Fitting a nanobody to the helices of a DUF6922 protein

A binder for this site has to suit two kinds of chemistry at once. The target, a bacterial DUF6922 domain-containing protein, presents helices where oily side chains lie beside lysine, arginine and asparagine. Covering the oily parts is generally rewarding, but shutting a neighboring polar group away from water without a partner is costly.

The target sequence: MRKLPYFLEKYFWDVDFPGIDKKTYSAFIIERILEFGDKKSIRWMMNSFNLDEIKEVIIASRILSKKSANFWQIIFKIERDNILCFRKPSLQKQKMIWKY

The starting nanobody, 118 residues long: EVQLVESGGGLVQPGGSLRLSCTASGMTDSILGMGWYRQAPGNQRELAATIYGERNTEYADSVKGRFTISRDKNTVYLQMNSLKPEDTAVYYCHLLKLYSSGTFPQYWGQGTQVTVSS

The two are predicted to dock like this:
Amino acid sequence: MRKLPYFLEKYFWDVDFPGIDKKTYSAFIIERILEFGDKKSIRWMMNSFNLDEIKEVIIASRILSKKSANFWQIIFKIERDNILCFRKPSLQKQKMIWKY
Amino acid sequence: EVQLVESGGGLVQPGGSLRLSCTASGMTDSILGMGWYRQAPGNQRELAATIYGERNTEYADSVKGRFTISRDKNTVYLQMNSLKPEDTAVYYCHLLKLYSSGTFPQYWGQGTQVTVSS
């Protein structure tokens, strides 16, 4: 079935939800569930996409919060060095930014 | 509280097969994954196989193609074919829960011995 379950709609507030199909928008759907999903939505994700697909989203996302990326990295035992959103600004730029 | 009851271990010749099972009871809501870890004497406990949800599986490289994990609701199975002496270890059932609070409690079985010797 190409349509998403109705209980996912709350995570896709900014798009035409009926227009989202699972196959075409897989990375987008996975990313939203990883960031915002409840237990029911996470179970659906784990039954709907291959584990490699889910891991690739965790690794490659520039949008996932560091908190979510860290949580899923621990769960799936992903090497932290592989995860894009953990790339830090230089320490000097970070110190300058936070000083103010 | 979750209780894990394991069965199916034993002594087998190289090339033989065993089937491990583990049934979870008690508060079995919110299971994210179930699986098997193993520990040989002098080694750290390592992943053998895990299944997330109902079908997403992960295997250690050393067992790929020989072991098959499957799950039926609260019971996880590990079919172990083409067993080698290197597979000798205590096999521990592992259960991972996920709560909406972001808490992921883990539960371990008591372990079942698998011995592969000629």

All structures and binding outcomes here were computer predictions, not measurements. Residues are numbered sequentially along each chain, with no antibody numbering scheme.

At the start, the binder's CDR3 loop laid L96, L98 and F104 against the target's hydrophobic I42, F71, I74 and I75. In CDR2, Y52 covered the target's M46, L51 and F76, N56 hydrogen-bonded to its backbone, and E58 paired with its K55. Each candidate added mutations to the best design so far and was compared with it.

With E54D+R55I+F104Y, the binder was predicted to hold the target more firmly. In CDR2, E54 had offered only a backbone hydrogen bond to the target's N47. The shorter D54 kept it, added another and formed a salt bridge with the target's R43. I55 rested against N47, which the arginine had only grazed, while Y104 retained the phenylalanine's contacts. Better-placed CDR2 side chains may explain the gain, and all three mutations were carried forward.

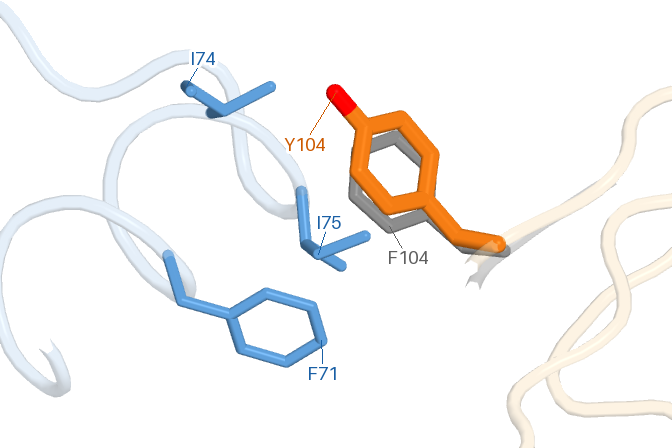
F104Y beside the target's F71, I74 and I75, with the old side chain gray, the new one orange and target residues blue. The close-ups each come from a single predicted structure, whose polar contacts are dashed; the description keeps to bonds found in a majority of the models.

Predicted binding after I55N+L96V+G102F fell sharply, and no reliable pose emerged. The binder's I55 had lain against the target's N47, and L96 against its I75. Making one polar and shortening the other could have loosened both loops, though the new bulk at 102 was also a suspect. None was kept.

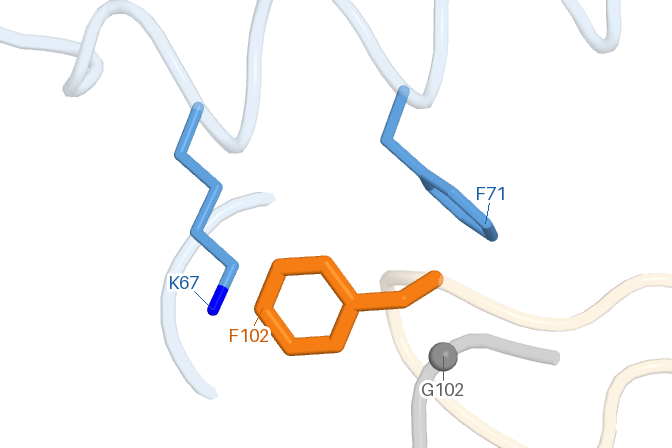
G102F near the target's K67 and F71, with the variant laid onto the earlier design's pose.

For D29N+T57V, the computed comparison came out negative. Both binder positions were peripheral: D29 in CDR1 went from brushing the target's K39 to having no steady contact, and 57 stayed at the fringe of its L51. The binder's D54 also lost its salt bridge. Removing negative charge near a basic surface may have hurt, and the pair was dropped.

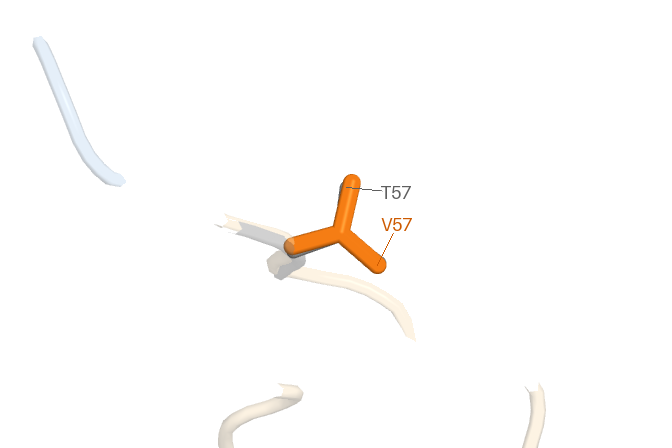
T57V, with no target residue close enough to be drawn.

The S101Q+G102F candidate was expected to bind more strongly than the best design so far. These small CDR3 residues had made little contact. Now Q101 hydrogen-bonded to the target's S68 and leaned on its F71, while F102 lay against its K67, whose hydrocarbon stem can suit a ring. The added coverage apparently outweighed losing the D54 salt bridge, and both mutations stayed. G102F had therefore not been intolerable in itself.

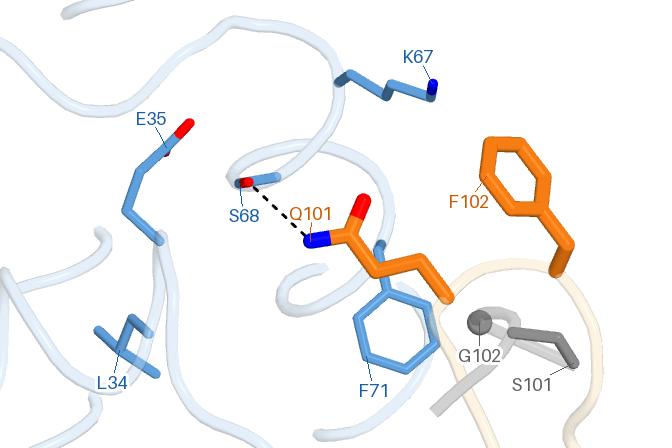
S101Q+G102F among the target's L34, E35, K67, S68 and F71, with the old binder laid onto the new pose.

The I55P+Y104K candidate showed much poorer predicted binding and could not be placed with confidence. Lysine put a charge where the binder's ring had covered the target's F71 and I75, and proline constrained the CDR2 backbone beside its N47. Either could have done the damage, and both were discarded.

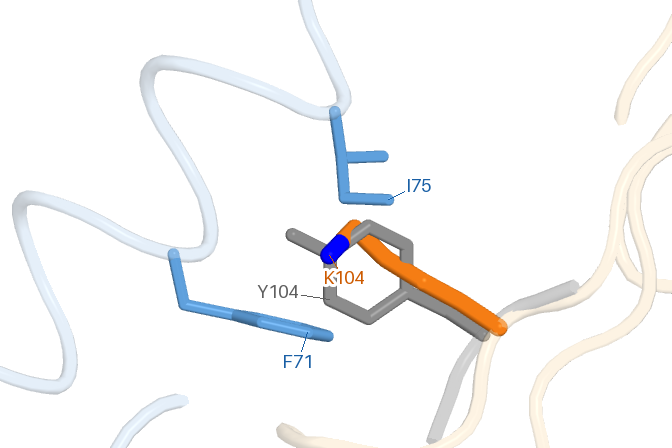
Y104K beside the target's F71 and I75.

The modelled effect of D54N+L98Q+S100N was strongly unfavorable, with no dependable pose. The binder's L98 had sat against the target's I42 and F71, which offer a glutamine amide little to bond with. D54N also removed a charge from a residue bonded to the target's N47, while S100 had hardly been involved. The design stayed as it was.

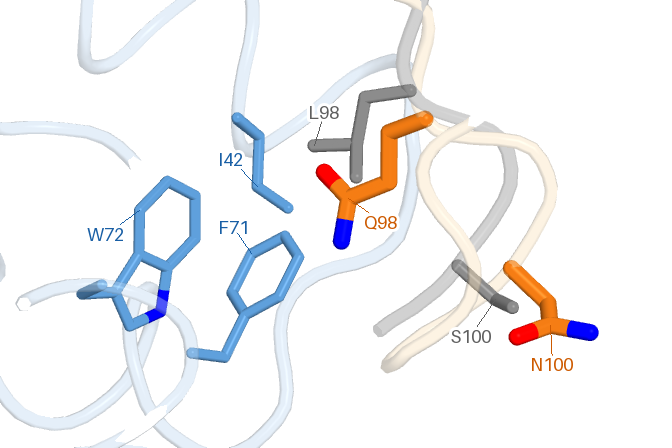
L98Q+S100N near the target's I42, F71 and W72.

With L32Q+T57N+L98E, the binder was predicted to grip far less firmly, and its position was again uncertain. Glutamate at 98 would face the same oily patch, at a steep cost in lost hydration. In CDR1, L32Q added polarity near the target's I42, M46 and I75, while T57 had been marginal. The set was rejected.

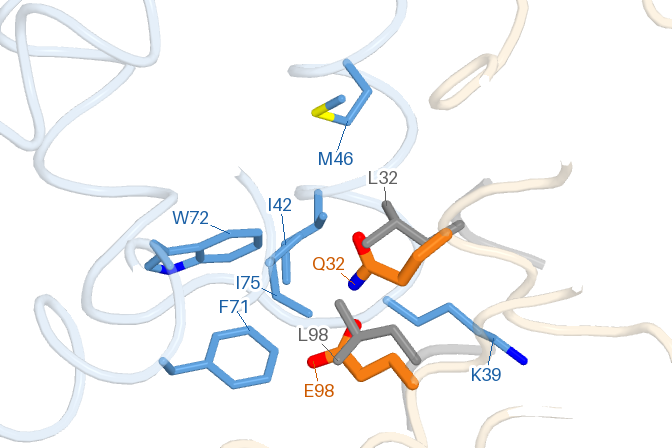
L98E+L32Q near the target's K39, I42, M46, F71, W72 and I75.

After G53W+Q101Y+Y104Q, computed binding dropped steeply and no convincing complex formed. Tryptophan may have crowded the target's M46 and N47, which the binder's G53 had just skimmed. The other mutations replaced the glutamine bonded to the target's S68 and removed the ring on its F71 and I75. None survived.

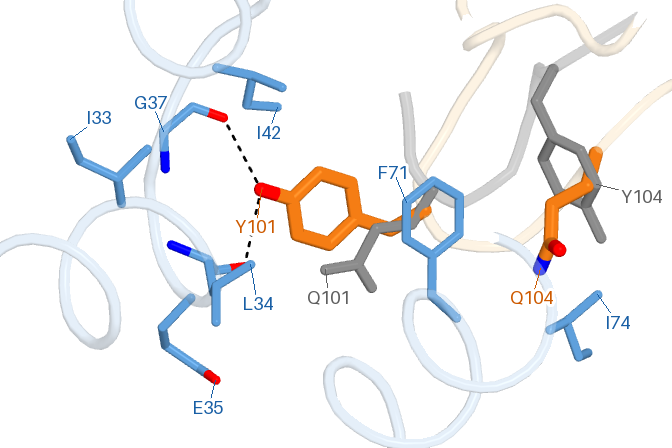
Q101Y+Y104Q with nearby target residues, including E35, I42, F71 and I74.

Against the best design so far, Y99V+P105A+Q106E came out strongly positive for predicted binding. Yet none of the new CDR3 residues touched the target steadily, and of the old ones only Y99 had grazed its K39. The contacts changed elsewhere: the binder's T28 backbone bonded to the target's R43, and D29 formed a salt bridge with K39. The binder's S30 lost its bond to K39, while Y52 and L98 came off the target's M46 and I42, respectively. The mutations may have let the loops settle differently, but direct contacts did not explain the gain. All three were adopted.

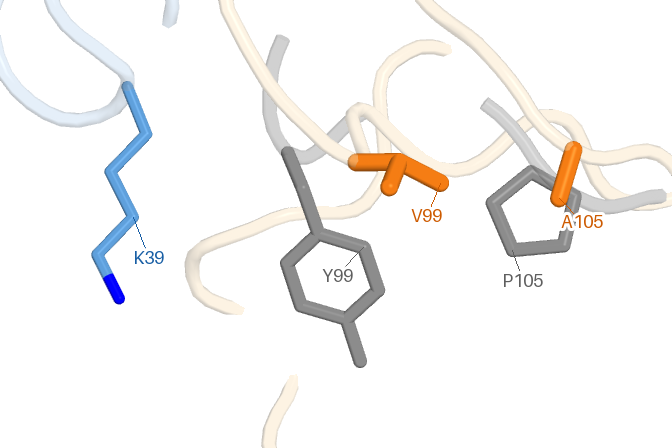
Y99V+P105A, shown with the target's K39.

The S30Y+Y52R+F102N candidate was predicted to bind far more weakly and had no trustworthy pose. S30 had been peripheral, but the other two mutations removed well-used rings. The binder's Y52 had touched the target's L51, I75 and F76 and bonded to its K77, which might repel an arginine. F102 had by then spread across the target's E35, K67, S68 and F71. Nothing was retained.

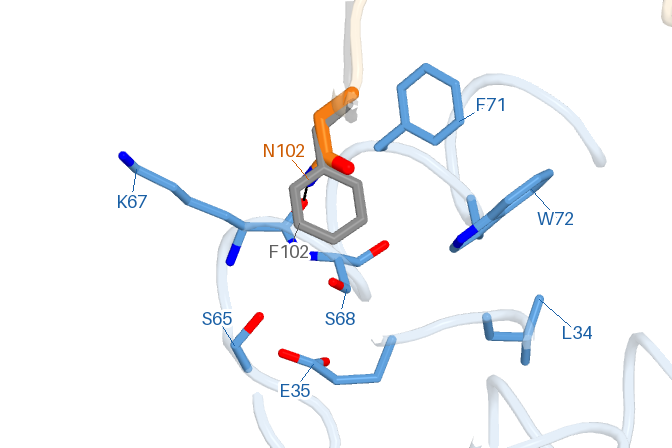
F102N among target residues including E35, K67, S68 and F71.

G53S+I55N showed much poorer modelled binding, also without a settled pose. Both CDR2 positions lay by the target's N47. Even serine may be too much where a turn depends on glycine's flexibility, although I55N had now appeared in two large losses and could equally have been responsible. Both were left behind.

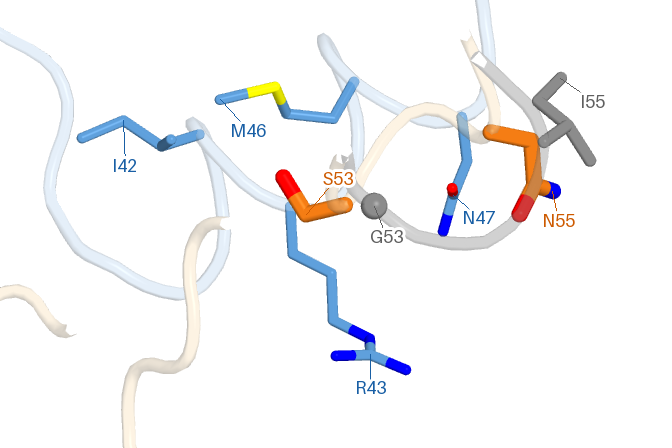
G53S+I55N near the target's I42, R43, M46 and N47, with the variant laid onto the earlier design's pose.

The predicted effect of I55P+T103I+Y104R was heavily unfavorable. P55 gave up the contact with the target's N47, and 103 remained marginal. R104 still reached the target's F71 and I75 but lost I74, suggesting that a flexible, charged chain was a poor substitute for a ring. The binder's T28 also lost its bond to the target's R43. The candidate was set aside.

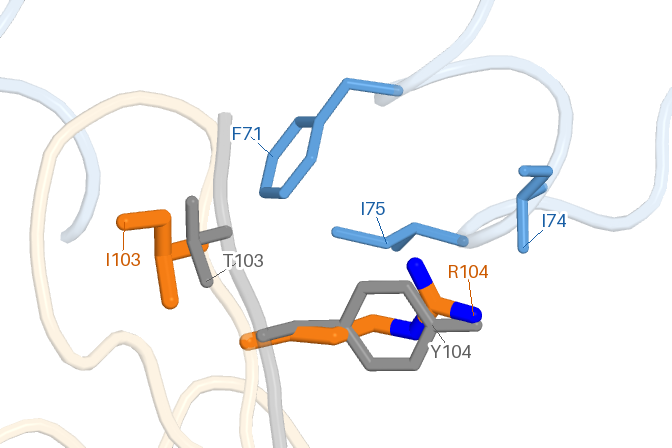
Y104R+T103I beside the target's F71, I74 and I75.

With N56D+L96G, the binder was expected to hold on far more loosely. Its N56 had hydrogen-bonded to the target's backbone at M46, F49 and L51, and aspartate kept only the last bond. That fits the chemistry, since an amide can donate hydrogen bonds to carbonyls and a carboxylate cannot. Glycine at 96 also abandoned the target's I75. Neither was kept.

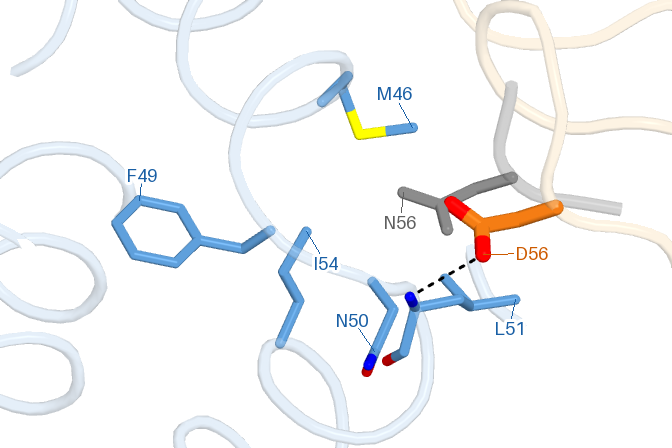
N56D beside the target's M46, F49, N50, L51 and I54.

Computed binding after S30G+I31V+N56D was reduced. The two CDR1 positions made little or no contact before or after, while D56 lost the same two backbone bonds and the binder's T28 again let go of the target's R43. This strengthened the case for asparagine, and the smaller loss hinted that L96G had added to the previous one. These mutations were dropped too.

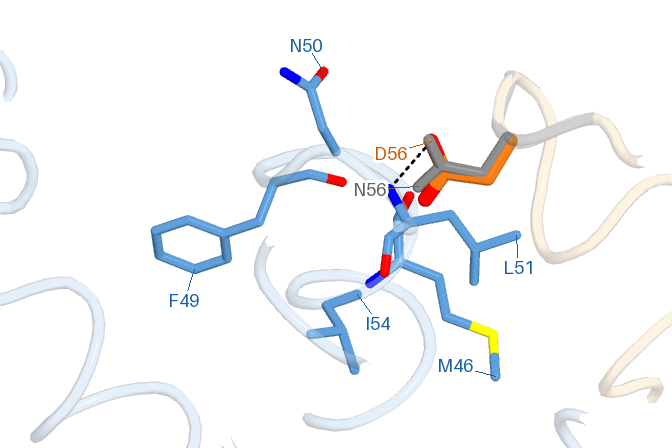
N56D and the surrounding target residues M46, F49, N50, L51 and I54.

For D29L+G53N+D54E, the computed verdict was strongly negative. N53 gained a hydrogen bond to the target's N47, but L29 could not pair with its K39. E54 barely reached the target's R43 and N47, where D54 had once more been making a salt bridge and hydrogen bonds. The acid's length seemed to matter as well as its charge, and the design went unchanged.

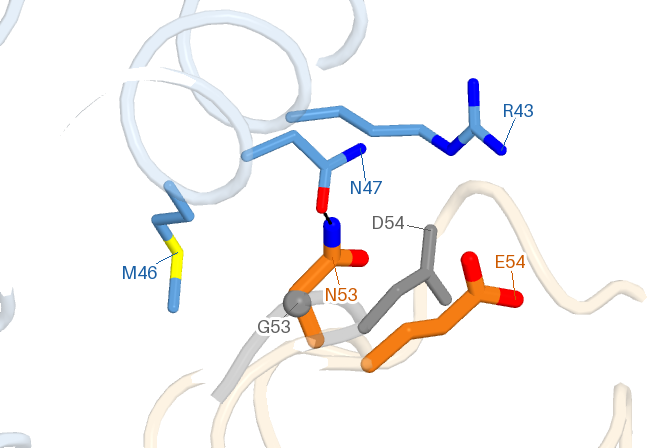
D54E+G53N beside the target's R43, M46 and N47.

The Y52M+G53H+Y104W candidate was predicted to bind much less strongly. W104 kept the tyrosine's partners, and H53 added contacts with the target's R43, M46 and N47. However, M52 lost the hydrogen bonds to the target's K77 and I75 backbone, and several CDR1 contacts vanished. The new contacts apparently could not replace the old, and the set was discarded.

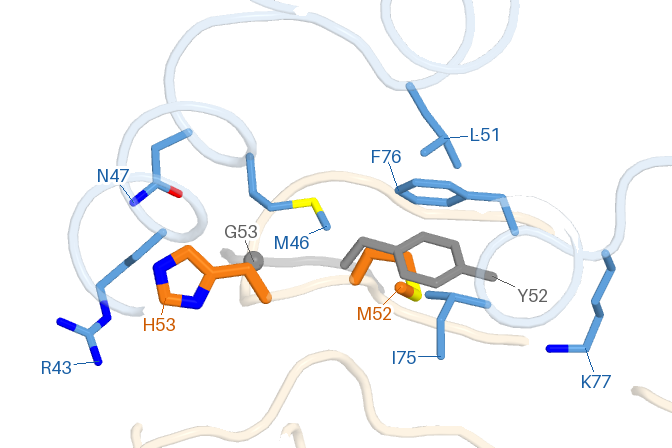
Y52M+G53H among target residues including R43, M46, N47, I75, F76 and K77.

D29E+D54S+Y104M showed far poorer predicted binding, and the binder shifted on the target. E29 lost the target's K39, S54 moved from its R43 and N47 to K67, and M104 left the F71 patch for I42 and R43. Altering three anchors together probably removed what had fixed the orientation. None was carried forward.

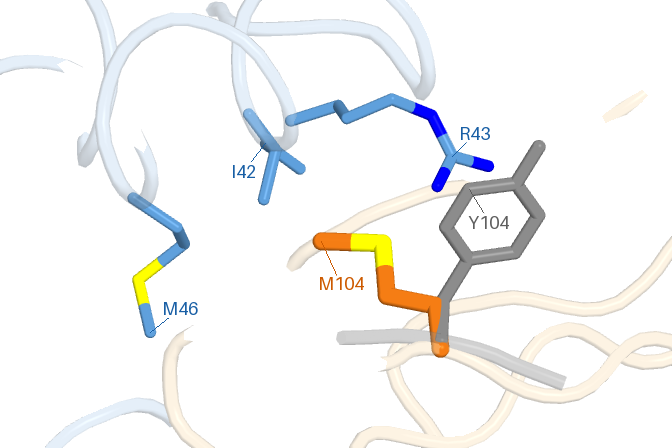
Y104M near the target's I42, R43 and M46, with the old binder laid onto the new pose.

The modelled effect of Y52K+G53N was strongly unfavorable, and this pose also moved. K52 left the tyrosine's site around the target's L51, I75 and F76 to pair with its E35, while N53 met its W13. The new salt bridge belonged to a displaced binder and seemed poor compensation, so the pair was rejected.

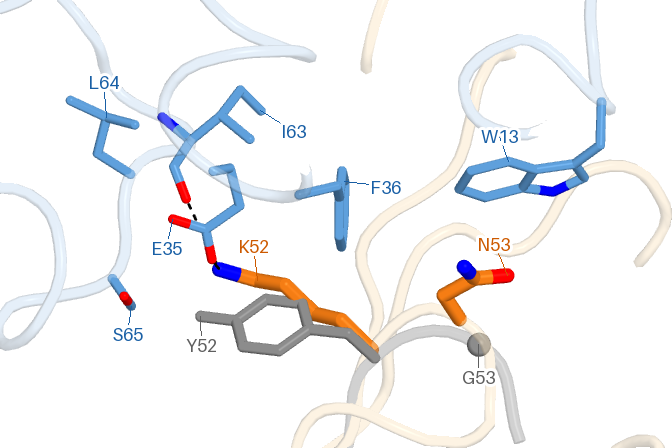
Y52K+G53N near target residues including W13, E35, F36 and I63, with the old binder laid onto the new pose.

The best design overall combined E54D+R55I+F104Y, S101Q+G102F and Y99V+P105A+Q106E. It had a confidently modelled interface and was predicted to bind far better than the starting nanobody.

Its sequence: EVQLVESGGGLVQPGGSLRLSCTASGMTDSILGMGWYRQAPGNQRELAATIYGDINTEYADSVKGRFTISRDKNTVYLQMNSLKPEDTAVYYCHLLKLVSQFTYAEYWGQGTQVTVSS

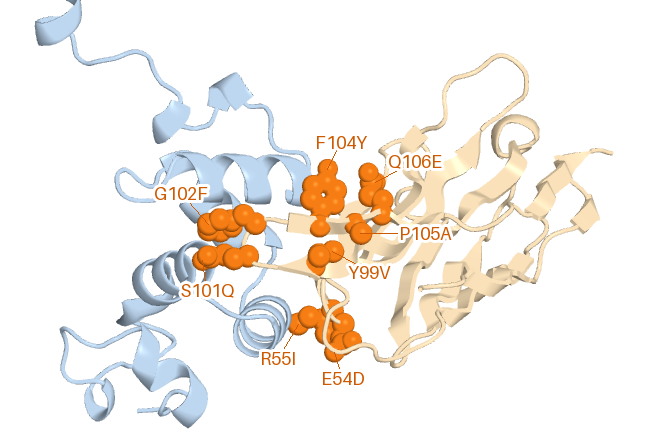
The whole final complex, with the target pale blue, the binder pale orange and side chains that differ from the start as orange spheres.

For this target, the predictions favor hydrophobic cover over F71, I74 and I75, supplied by the binder's leucines at 96 and 98 and rings at 102 and 104. They favor tyrosine at binder position 52, where it can both pack and hydrogen-bond. Around that core, they favor the binder's short acids D29 and D54 facing the target's K39 and R43, I55 against its N47, and an amide at 56 to meet its backbone. The binder's E58 paired with the target's K55 but was never varied.

The predictions argue against charged or amide side chains at 98 and 104, losing the ring at 52, shrinking L96, or replacing G53. Since mutations always came in groups, these preferences are inferences, best supported where different combinations pointed the same way.